# Side-chain swaps in a nanobody against an archaeal DUF4258 protein

This site mixes arginines and acidic residues with aromatic and aliphatic side chains, so a binder must cover nonpolar surface while leaving each charge either water or a partner. The target is a DUF4258 domain-containing protein from Archaea, and the binder is a nanobody. Every structure and outcome here is computed, with nothing measured at the bench.

Target sequence: MLIDKIKEQILLNNYIITFHAHRRMDERGISTEDLVNLILDGSIIEDYPDSRPCPSALIAGRAGWRYCHAVVALCENHLRIITVYWPEDGEWKDNMTRRMN

Starting nanobody: EVQLVESGGGVVQPGRSLRLSCAASGFTFSDSTMHWVRQAPGKGLEWIGYILLGEIIKYNPSLKSLVTISRDDSTNTLYLQMNSLRAEDTAIYYCAKSKDDDSLSTSIGDLDYWGKGTLVTVSS

The two are predicted to dock like this:
């Protein structure tokens, strides 16, 4: 999955925030602007090719001064925002590398 | 109170298929990453995979071709479909979750809630 394709969907405003993602953003104080900025700044740090119905990826990028994670699904005709969260130090090295099992 | 109850285990012949279920309660199942883990006799725990929202699925690469994880949020049920079972697939199978609903960690040490497991025995 190419990060440039994902950023293109954001720039074209061709994305859907799922009900789950919207609720998590509200709970976590993550605005739509934060989401857009983290993706446009972001890099793919994990791929989920087994996702159905669309391939998915974990994006890490900056929302202001903090790193933020978004899980997105890149469907044929649009991008879906699955969830958005602030990464936890116990699970991620430097907010980018999943710590080993 | 989080509760996870596995079922569907039993004795099956090699080459057969089996579907395990995990009934969940005490938390918002539809919002949670759910995991399957197994433990063969005399071996350590082996992570099988996770699923979030029916859309985000990751498998242990060594088991990817053998298993399919799915969920039904209307019945709060997690599923593990296993195909072409072999003797080495004999194990206790557990469903599990972490306290953090959106965690996508593959570390078994990060799983806080576990079922008591269901035994699958693959024997001729």
């Amino acid at each position: 999955m190419l990060i440039d394709k994902i950023k293109e969907q954001i720039l074209l405003n061709n994305y859907i925030i799922t009900f789950h993602a919207h609720r998590r953003m509200d709970e976590r104080g993550i605005s739509t602007e934060d989401l857009v900025n983290l993706i446009l700044d972001g890099s793919i740090i994990e791929d989920y090719p087994d996702s159905r119905p669309c391939p998915s990826a974990l994006i890490a990028g900056r929302a202001g001064w903090r790193y933020c994670h978004a899980v997105v699904a890149l469907c044929e005709n649009h991008l879906r925002i699955i969830t958005v969260y602030w990464p936890e130090d116990g699970e991620w090295k430097d907010n980018m590398t999943r710590r080993m099992n | 109170e989080v509760q996870l109850v596995e079922s569907g285990g039993g004795v099956v012949q090699p080459g057969r298929s089996l579907r395990l279920s995990c009934a969940a309660s005490g938390f918002t199942f539809s919002d949670s990453t759910m995991h399957w883990v197994r433990q063969a006799p005399g071996k350590g725990l082996e992570w099988i995979g996770y699923i979030l929202l029916g859309e985000i699925i990751k498998y242990n690469p060594s088991l990817k071709s053998l298993v399919t994880i799915s969920r039904d949020d209307s019945t709060n049920t997690l599923y593990l479909q296993m195909n072409s079972l072999r003797a080495e697939d004999t194990a206790i199978y557990y469903c599990a979750k972490s306290k953090d609903d959106d965690s996508l960690s593959t570390s078994i040490g990060d799983l806080d809630y576990w079922g008591k497991g269901t035994l699958v025995t693959v024997s001729s």

Numbering runs sequentially along each chain, without an antibody scheme. Swaps are always in the binder, and each mutant is built on the incumbent, the best design so far.

## p.Ser107Asp

Predicted effect of p.Ser107Asp on the target: probable wash. Ser107 in CDR3 has no steady partner. Aspartate rests against target Asn101, while binder Asp31 stops packing against target Arg24, so gain and loss may cancel. The starting design remains the incumbent.

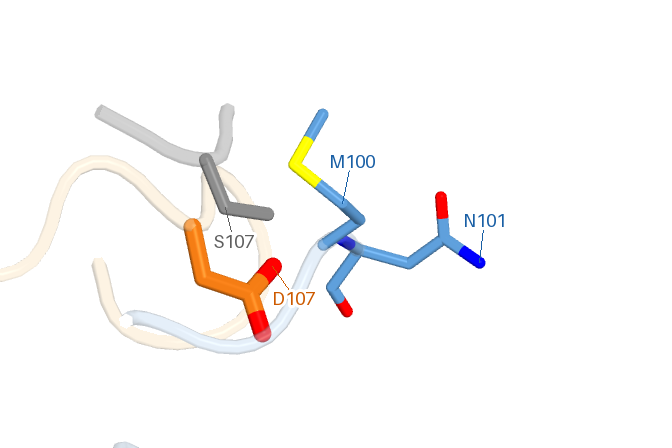
The p.Ser107Asp swap, old side chain gray and new orange, with target Met100 and Asn101 in blue. The close-ups each come from a single predicted structure, whose polar contacts are dashed; some don't hold up in repeat predictions, and the text doesn't count them.

## p.Leu53Asp/p.Asp102Tyr

The computed verdict on p.Leu53Asp/p.Asp102Tyr is detrimental. In the incumbent, CDR2 Leu53 lies against target His20, while CDR3 Asp102 forms salt bridges with target Arg24 and Arg28 and hydrogen bonds with His20 and Thr83. The mutant cannot be placed reliably. Losing either the nonpolar contact or the charge pairing could be responsible.

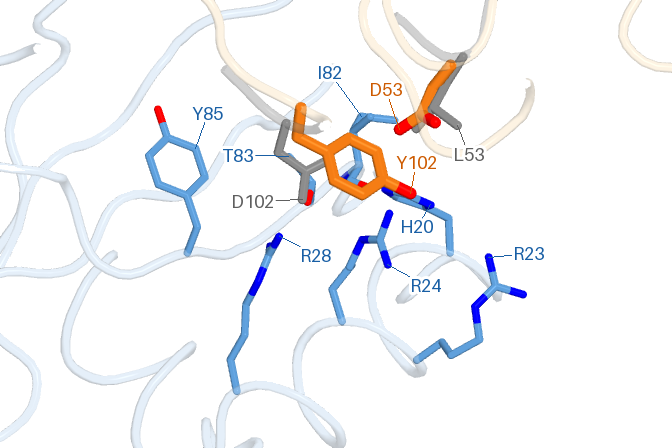
The p.Leu53Asp/p.Asp102Tyr mutant laid onto the incumbent's pose, near target His20, Arg24, Arg28 and Thr83.

## p.Tyr50His/p.Asp102Gln

As modelled, p.Tyr50His/p.Asp102Gln probably impairs binding. CDR2 Tyr50 only grazes target Glu46 and Tyr48. Glutamine at binder position 102 can hydrogen bond but offers the arginines no charge. That is a plausible cause, although the swaps come together and no dependable pose emerges.

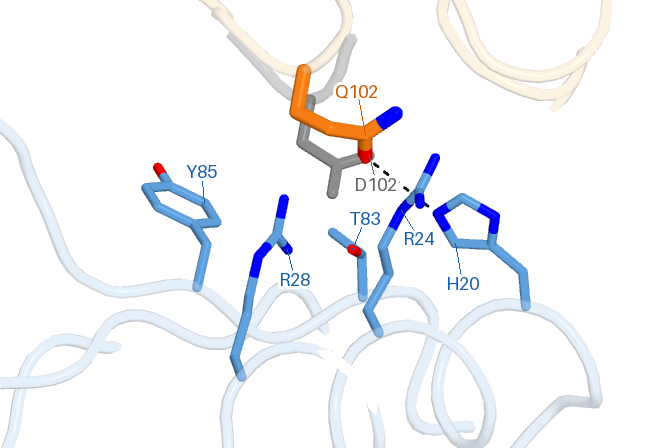
The p.Asp102Gln swap beside target His20, Arg24, Arg28 and Thr83.

## p.Ser107Ile

The binder bearing p.Ser107Ile is predicted to engage the target about as tightly as the incumbent does. Unlike serine, isoleucine reaches target Met100, but binder Asp31 again loses its packing with target Arg24. This position seems to accept charged and greasy side chains alike, and serine stays.

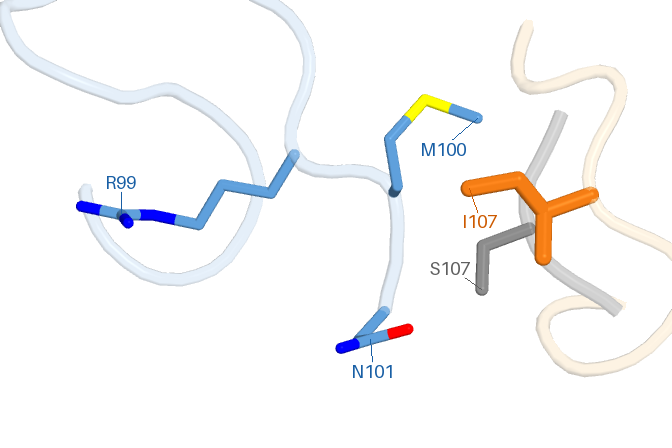
The p.Ser107Ile swap with target Arg99, Met100 and Asn101.

## p.Ile56Ser/p.Leu104Asp

The prediction for p.Ile56Ser/p.Leu104Asp: probable impairment. CDR2 Ile56 covers target Tyr48, Val71 and Ile82. CDR3 Leu104 also meets Tyr48, and its backbone hydrogen bonds to target Arg98. The mutant's placement is uncertain, but small polar replacements presumably suit this hydrophobic patch poorly. Neither swap can be blamed alone.

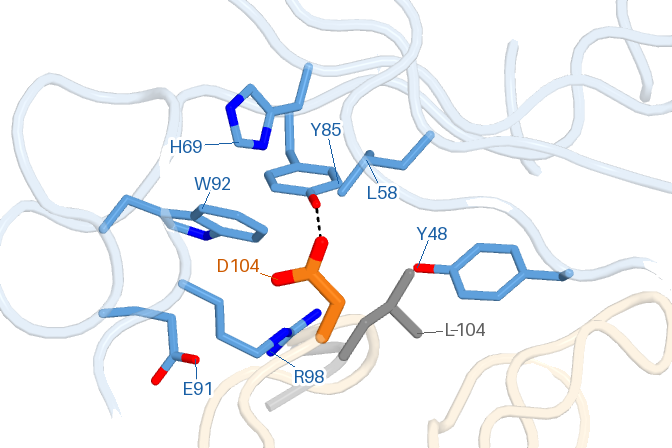
The p.Leu104Asp swap among target Tyr48, Leu58, Tyr85 and Arg98.

## p.Asp100Tyr

For p.Asp100Tyr, the computed verdict is inconsequential. CDR3 Asp100 sits near the like charge of target Glu91, whereas tyrosine just brushes target Glu88 and Glu91. Removing the apparent repulsion earns nothing, perhaps because water already screens it, and the swap is dropped.

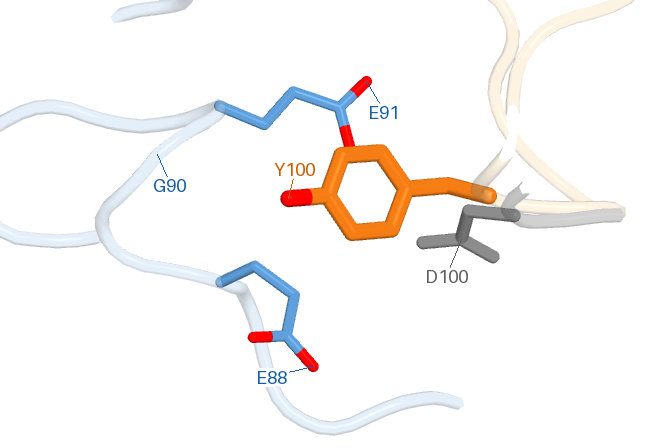
The p.Asp100Tyr swap near target Glu88, Gly90 and Glu91.

## p.Asp31Ser/p.Asp102Ala

The p.Asp31Ser/p.Asp102Ala pair is expected to impair binding. CDR1 Asp31 hydrogen bonds to target His20 and pairs with Arg23 and Arg24, on the helical surface that binder Asp102 also engages. Removing both carboxylates likely leaves this basic surface short of partners, though there is no trustworthy pose to confirm it.

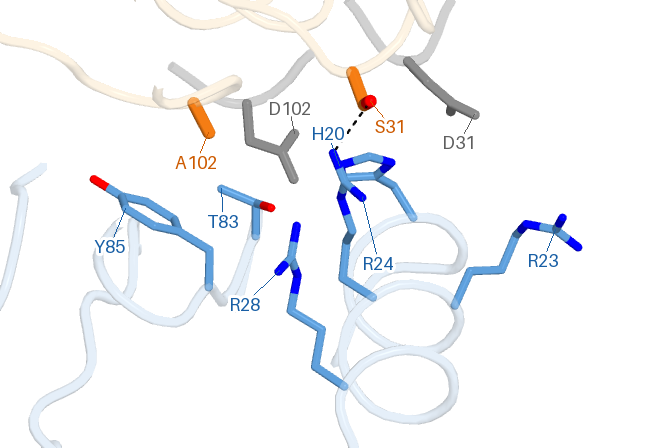
The p.Asp31Ser/p.Asp102Ala swaps with target His20, Arg23, Arg24 and Arg28.

## p.Asp102Pro

With p.Asp102Pro, the binder is predicted to hold the target less tightly than the incumbent does. Here binder Asp102 changes alone, and that suffices to leave the complex poorly defined. Proline cannot supply its salt bridges or side-chain hydrogen bonds, but it also constrains the backbone, so loop distortion may contribute.

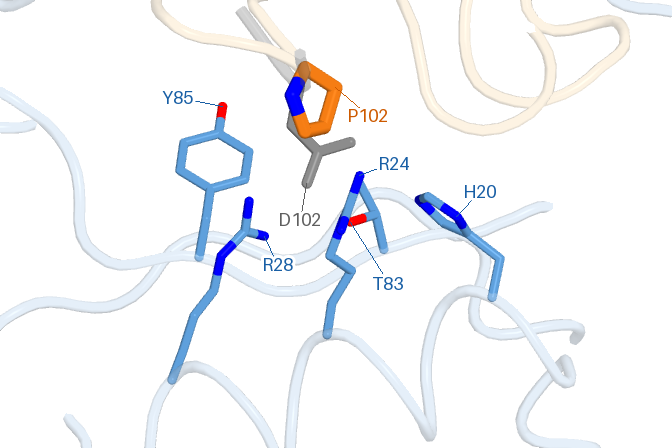
The p.Asp102Pro mutant superposed on the incumbent's pose, with target His20, Arg24, Arg28 and Thr83.

## p.Ile57Leu

Modelled against the target, p.Ile57Leu is a probable wash. CDR2 Ile57 skims target Tyr48, Asp50 and Ser51, and leucine settles against Asp50. A hydrocarbon presumably gains little from touching an acidic loop residue, and isoleucine stays.

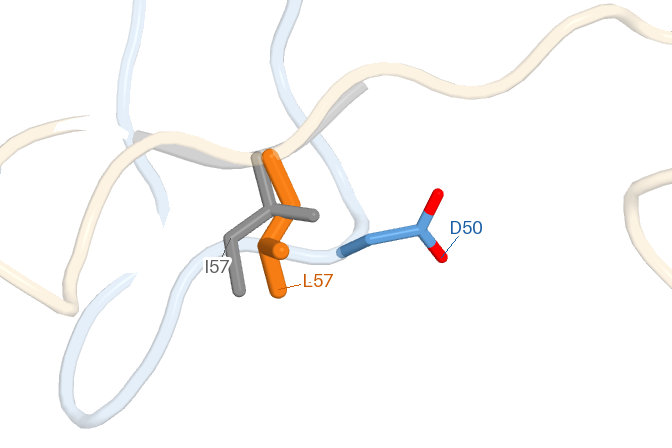
The p.Ile57Leu swap next to target Asp50.

## p.Ser105Tyr

The p.Ser105Tyr mutant receives a computed verdict of inconsequential. CDR3 Ser105 makes only glancing contact with target Arg98. No reliable geometry is available for the tyrosine, so contacts cannot explain the tie.

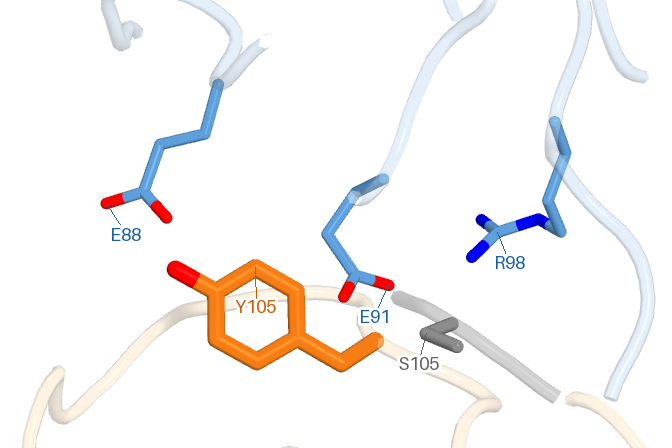
The p.Ser105Tyr swap with target Glu88, Glu91 and Arg98.

## p.Thr106Val

By prediction, p.Thr106Val probably makes no difference to binding. CDR3 Thr106 has no consistent contact, and the similarly sized valine hardly reaches target Arg98, suggesting that the hydroxyl does little here. The starting design is still the incumbent.

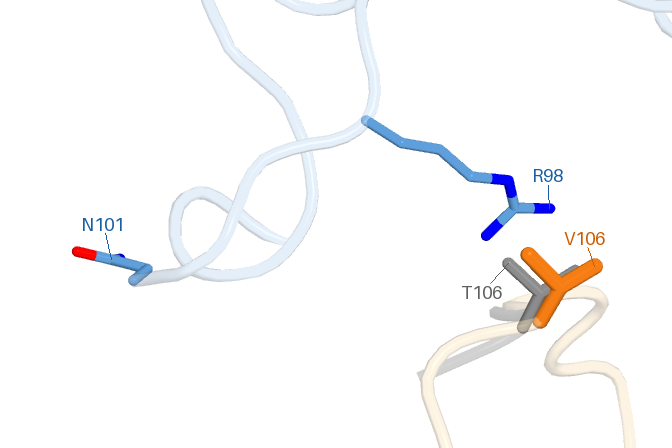
The p.Thr106Val swap near target Arg98 and Asn101.

## p.Asp31Lys/p.Tyr50Phe

The binder bearing p.Asp31Lys/p.Tyr50Phe is predicted to engage the target more tightly than the incumbent does. Lysine gives up the aspartate's hydrogen bond and salt bridges and puts positive charge near target Arg23. Binder Phe50 loses the tyrosine's faint contacts, while binder Ile57 gains a backbone hydrogen bond to target Ser51.

These contacts explain the result poorly. Dropping the hydroxyl may let CDR2 settle differently, but neither swap is tested alone. Both carry forward.

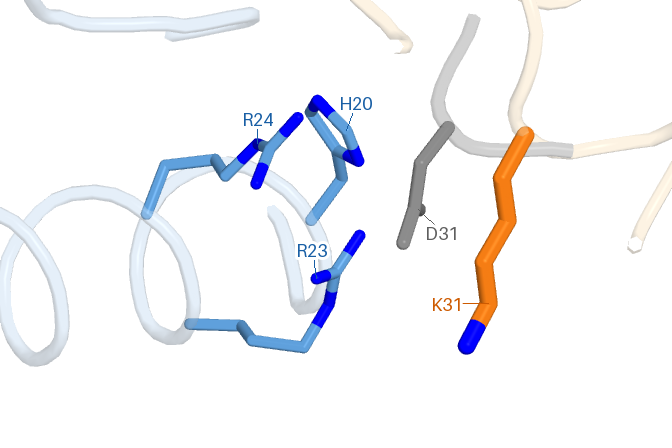
The p.Asp31Lys swap beside target His20, Arg23 and Arg24.

## p.Lys31Asp/p.Ile56Val

The prediction for p.Lys31Asp/p.Ile56Val: probable improvement. Restored binder Asp31 replaces a like-charge approach to target Arg23 with a salt bridge and recovers its packing and hydrogen bond with His20. Valine keeps the isoleucine's contacts with target Tyr48, Val71 and Ile82 and adds target Ser56. Charge matching, a snugger fit or both could account for the gain. This mutant becomes the incumbent.

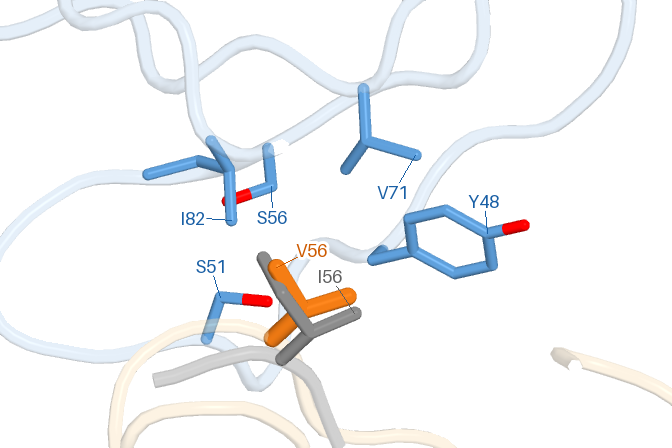
The p.Ile56Val swap among target Tyr48, Ser56, Val71 and Ile82.

## p.Val56Glu/p.Leu104Phe

The computed verdict on p.Val56Glu/p.Leu104Phe is severely detrimental. Both original residues lean on target Tyr48, and the mutant has no credible docking arrangement. Glutamate would bring charge onto a hydrophobic patch, and phenylalanine may be too bulky for the leucine's place. Their shares of the loss are unknown.

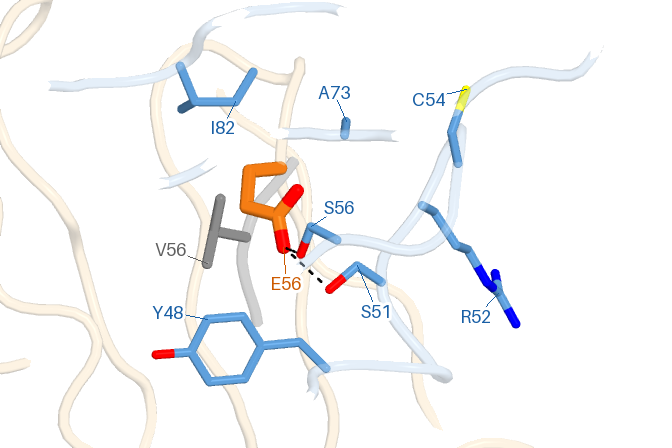
The p.Val56Glu swap with target Tyr48, Ser56 and Ile82.

## p.Leu53Tyr/p.Asp102Trp

As modelled, p.Leu53Tyr/p.Asp102Trp probably impairs binding by a wide margin. Both original residues touch target His20, so two large rings could crowd it, and tryptophan cannot replace the salt bridges to target Arg24 and Arg28. With the mutant's pose unresolved, this remains inference. The incumbent stands.

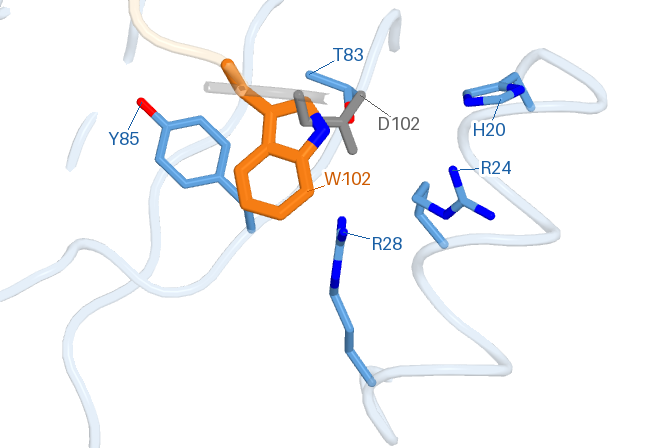
The p.Asp102Trp swap near target His20, Arg24, Arg28 and Thr83.

## p.Leu52Phe

The binder bearing p.Leu52Phe is predicted to engage the target far more tightly than the incumbent does. CDR2 Leu52 scarcely reaches target Ile82 and Thr83, whereas phenylalanine packs against both and against His20. The larger, flat side chain appears to fill space that leucine leaves open.

Neighbouring contacts shift too. Binder Glu55 gains packing with target Ile82 but loses backbone hydrogen bonds to target Ser51 and Arg52. Binder Tyr59 gains a backbone hydrogen bond to target Asp50, and binder Val56 loses its packing with target Val71. The swap is kept.

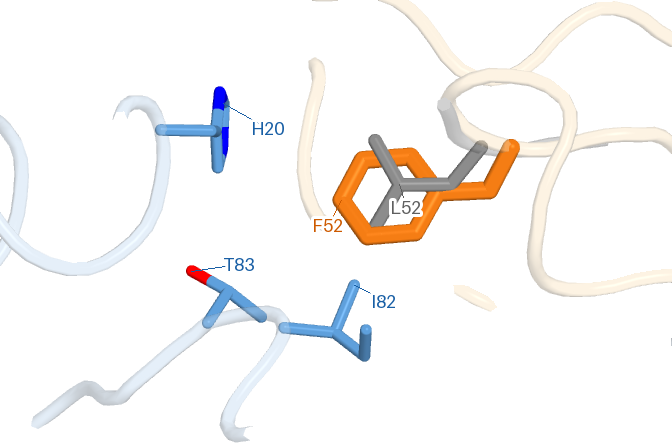
The p.Leu52Phe swap with target His20, Ile82 and Thr83.

## p.Phe50Tyr/p.Gly109Ser

The prediction for p.Phe50Tyr/p.Gly109Ser: probable impairment. Binder Phe50 now rests on target Tyr48, which tyrosine only grazes. CDR3 Gly109 makes a backbone hydrogen bond to target Asn101, which serine hardly touches. Binder Ser107 loses its hydrogen bond to Asn101, binder Asp110 its packing there, and binder Tyr59 its backbone bond to target Asp50. Either added hydroxyl could unsettle its loop, and neither swap is kept.

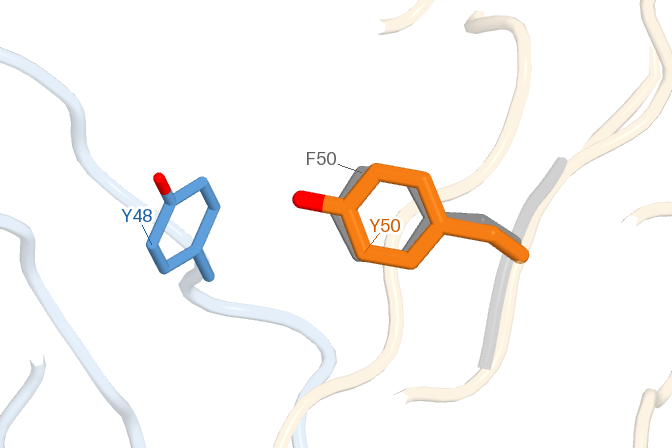
The p.Phe50Tyr swap beside target Tyr48.

## The resulting design

The best design overall carries p.Tyr50Phe/p.Leu52Phe/p.Ile56Val. Its interface is confidently modelled, and it is predicted to bind far better than the start.

Final sequence: EVQLVESGGGVVQPGRSLRLSCAASGFTFSDSTMHWVRQAPGKGLEWIGFIFLGEVIKYNPSLKSLVTISRDDSTNTLYLQMNSLRAEDTAIYYCAKSKDDDSLSTSIGDLDYWGKGTLVTVSS

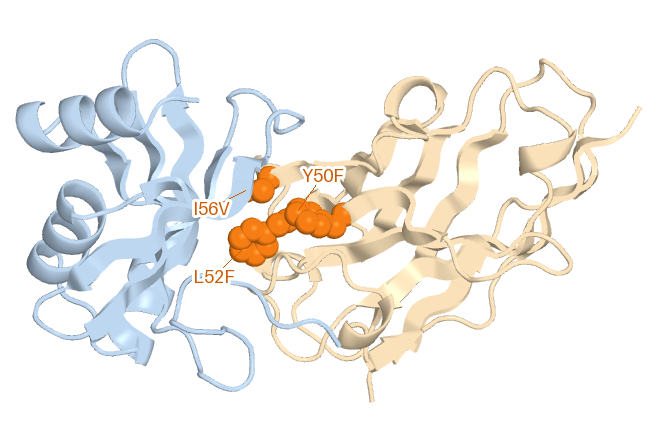
The whole final complex, target pale blue and binder pale orange, with side chains that differ from the start as orange spheres.

## What this target wants

The predictions favor carboxylates facing the target's basic helical surface: binder Asp102 against target Arg24 and Arg28, with binder Asp101, never varied, also pairing with Arg24. Every mutant lacking Asp102 fares worse, although only proline is tested alone. Binder Asp31 suits target His20 and Arg23 but seems less essential, since one improved mutant carries lysine there.

They also favor fitted nonpolar side chains alongside those charges. The clearest case is binder Phe52 against target His20, Ile82 and Thr83. Binder Phe50, Val56 and Leu104 gather around target Tyr48, though the evidence for each comes from paired swaps. Salt bridges from binder Glu55 to target Arg80 and binder Lys64 to target Asp50 are present but untested.

The swaps tried at binder positions 57, 100, 105, 106 and 107 change little. The predictions argue against removing the carboxylate at binder position 102, putting polar or charged residues on the hydrophobic patch through positions 56 and 104, and adding hydroxyls at positions 50 and 109 together.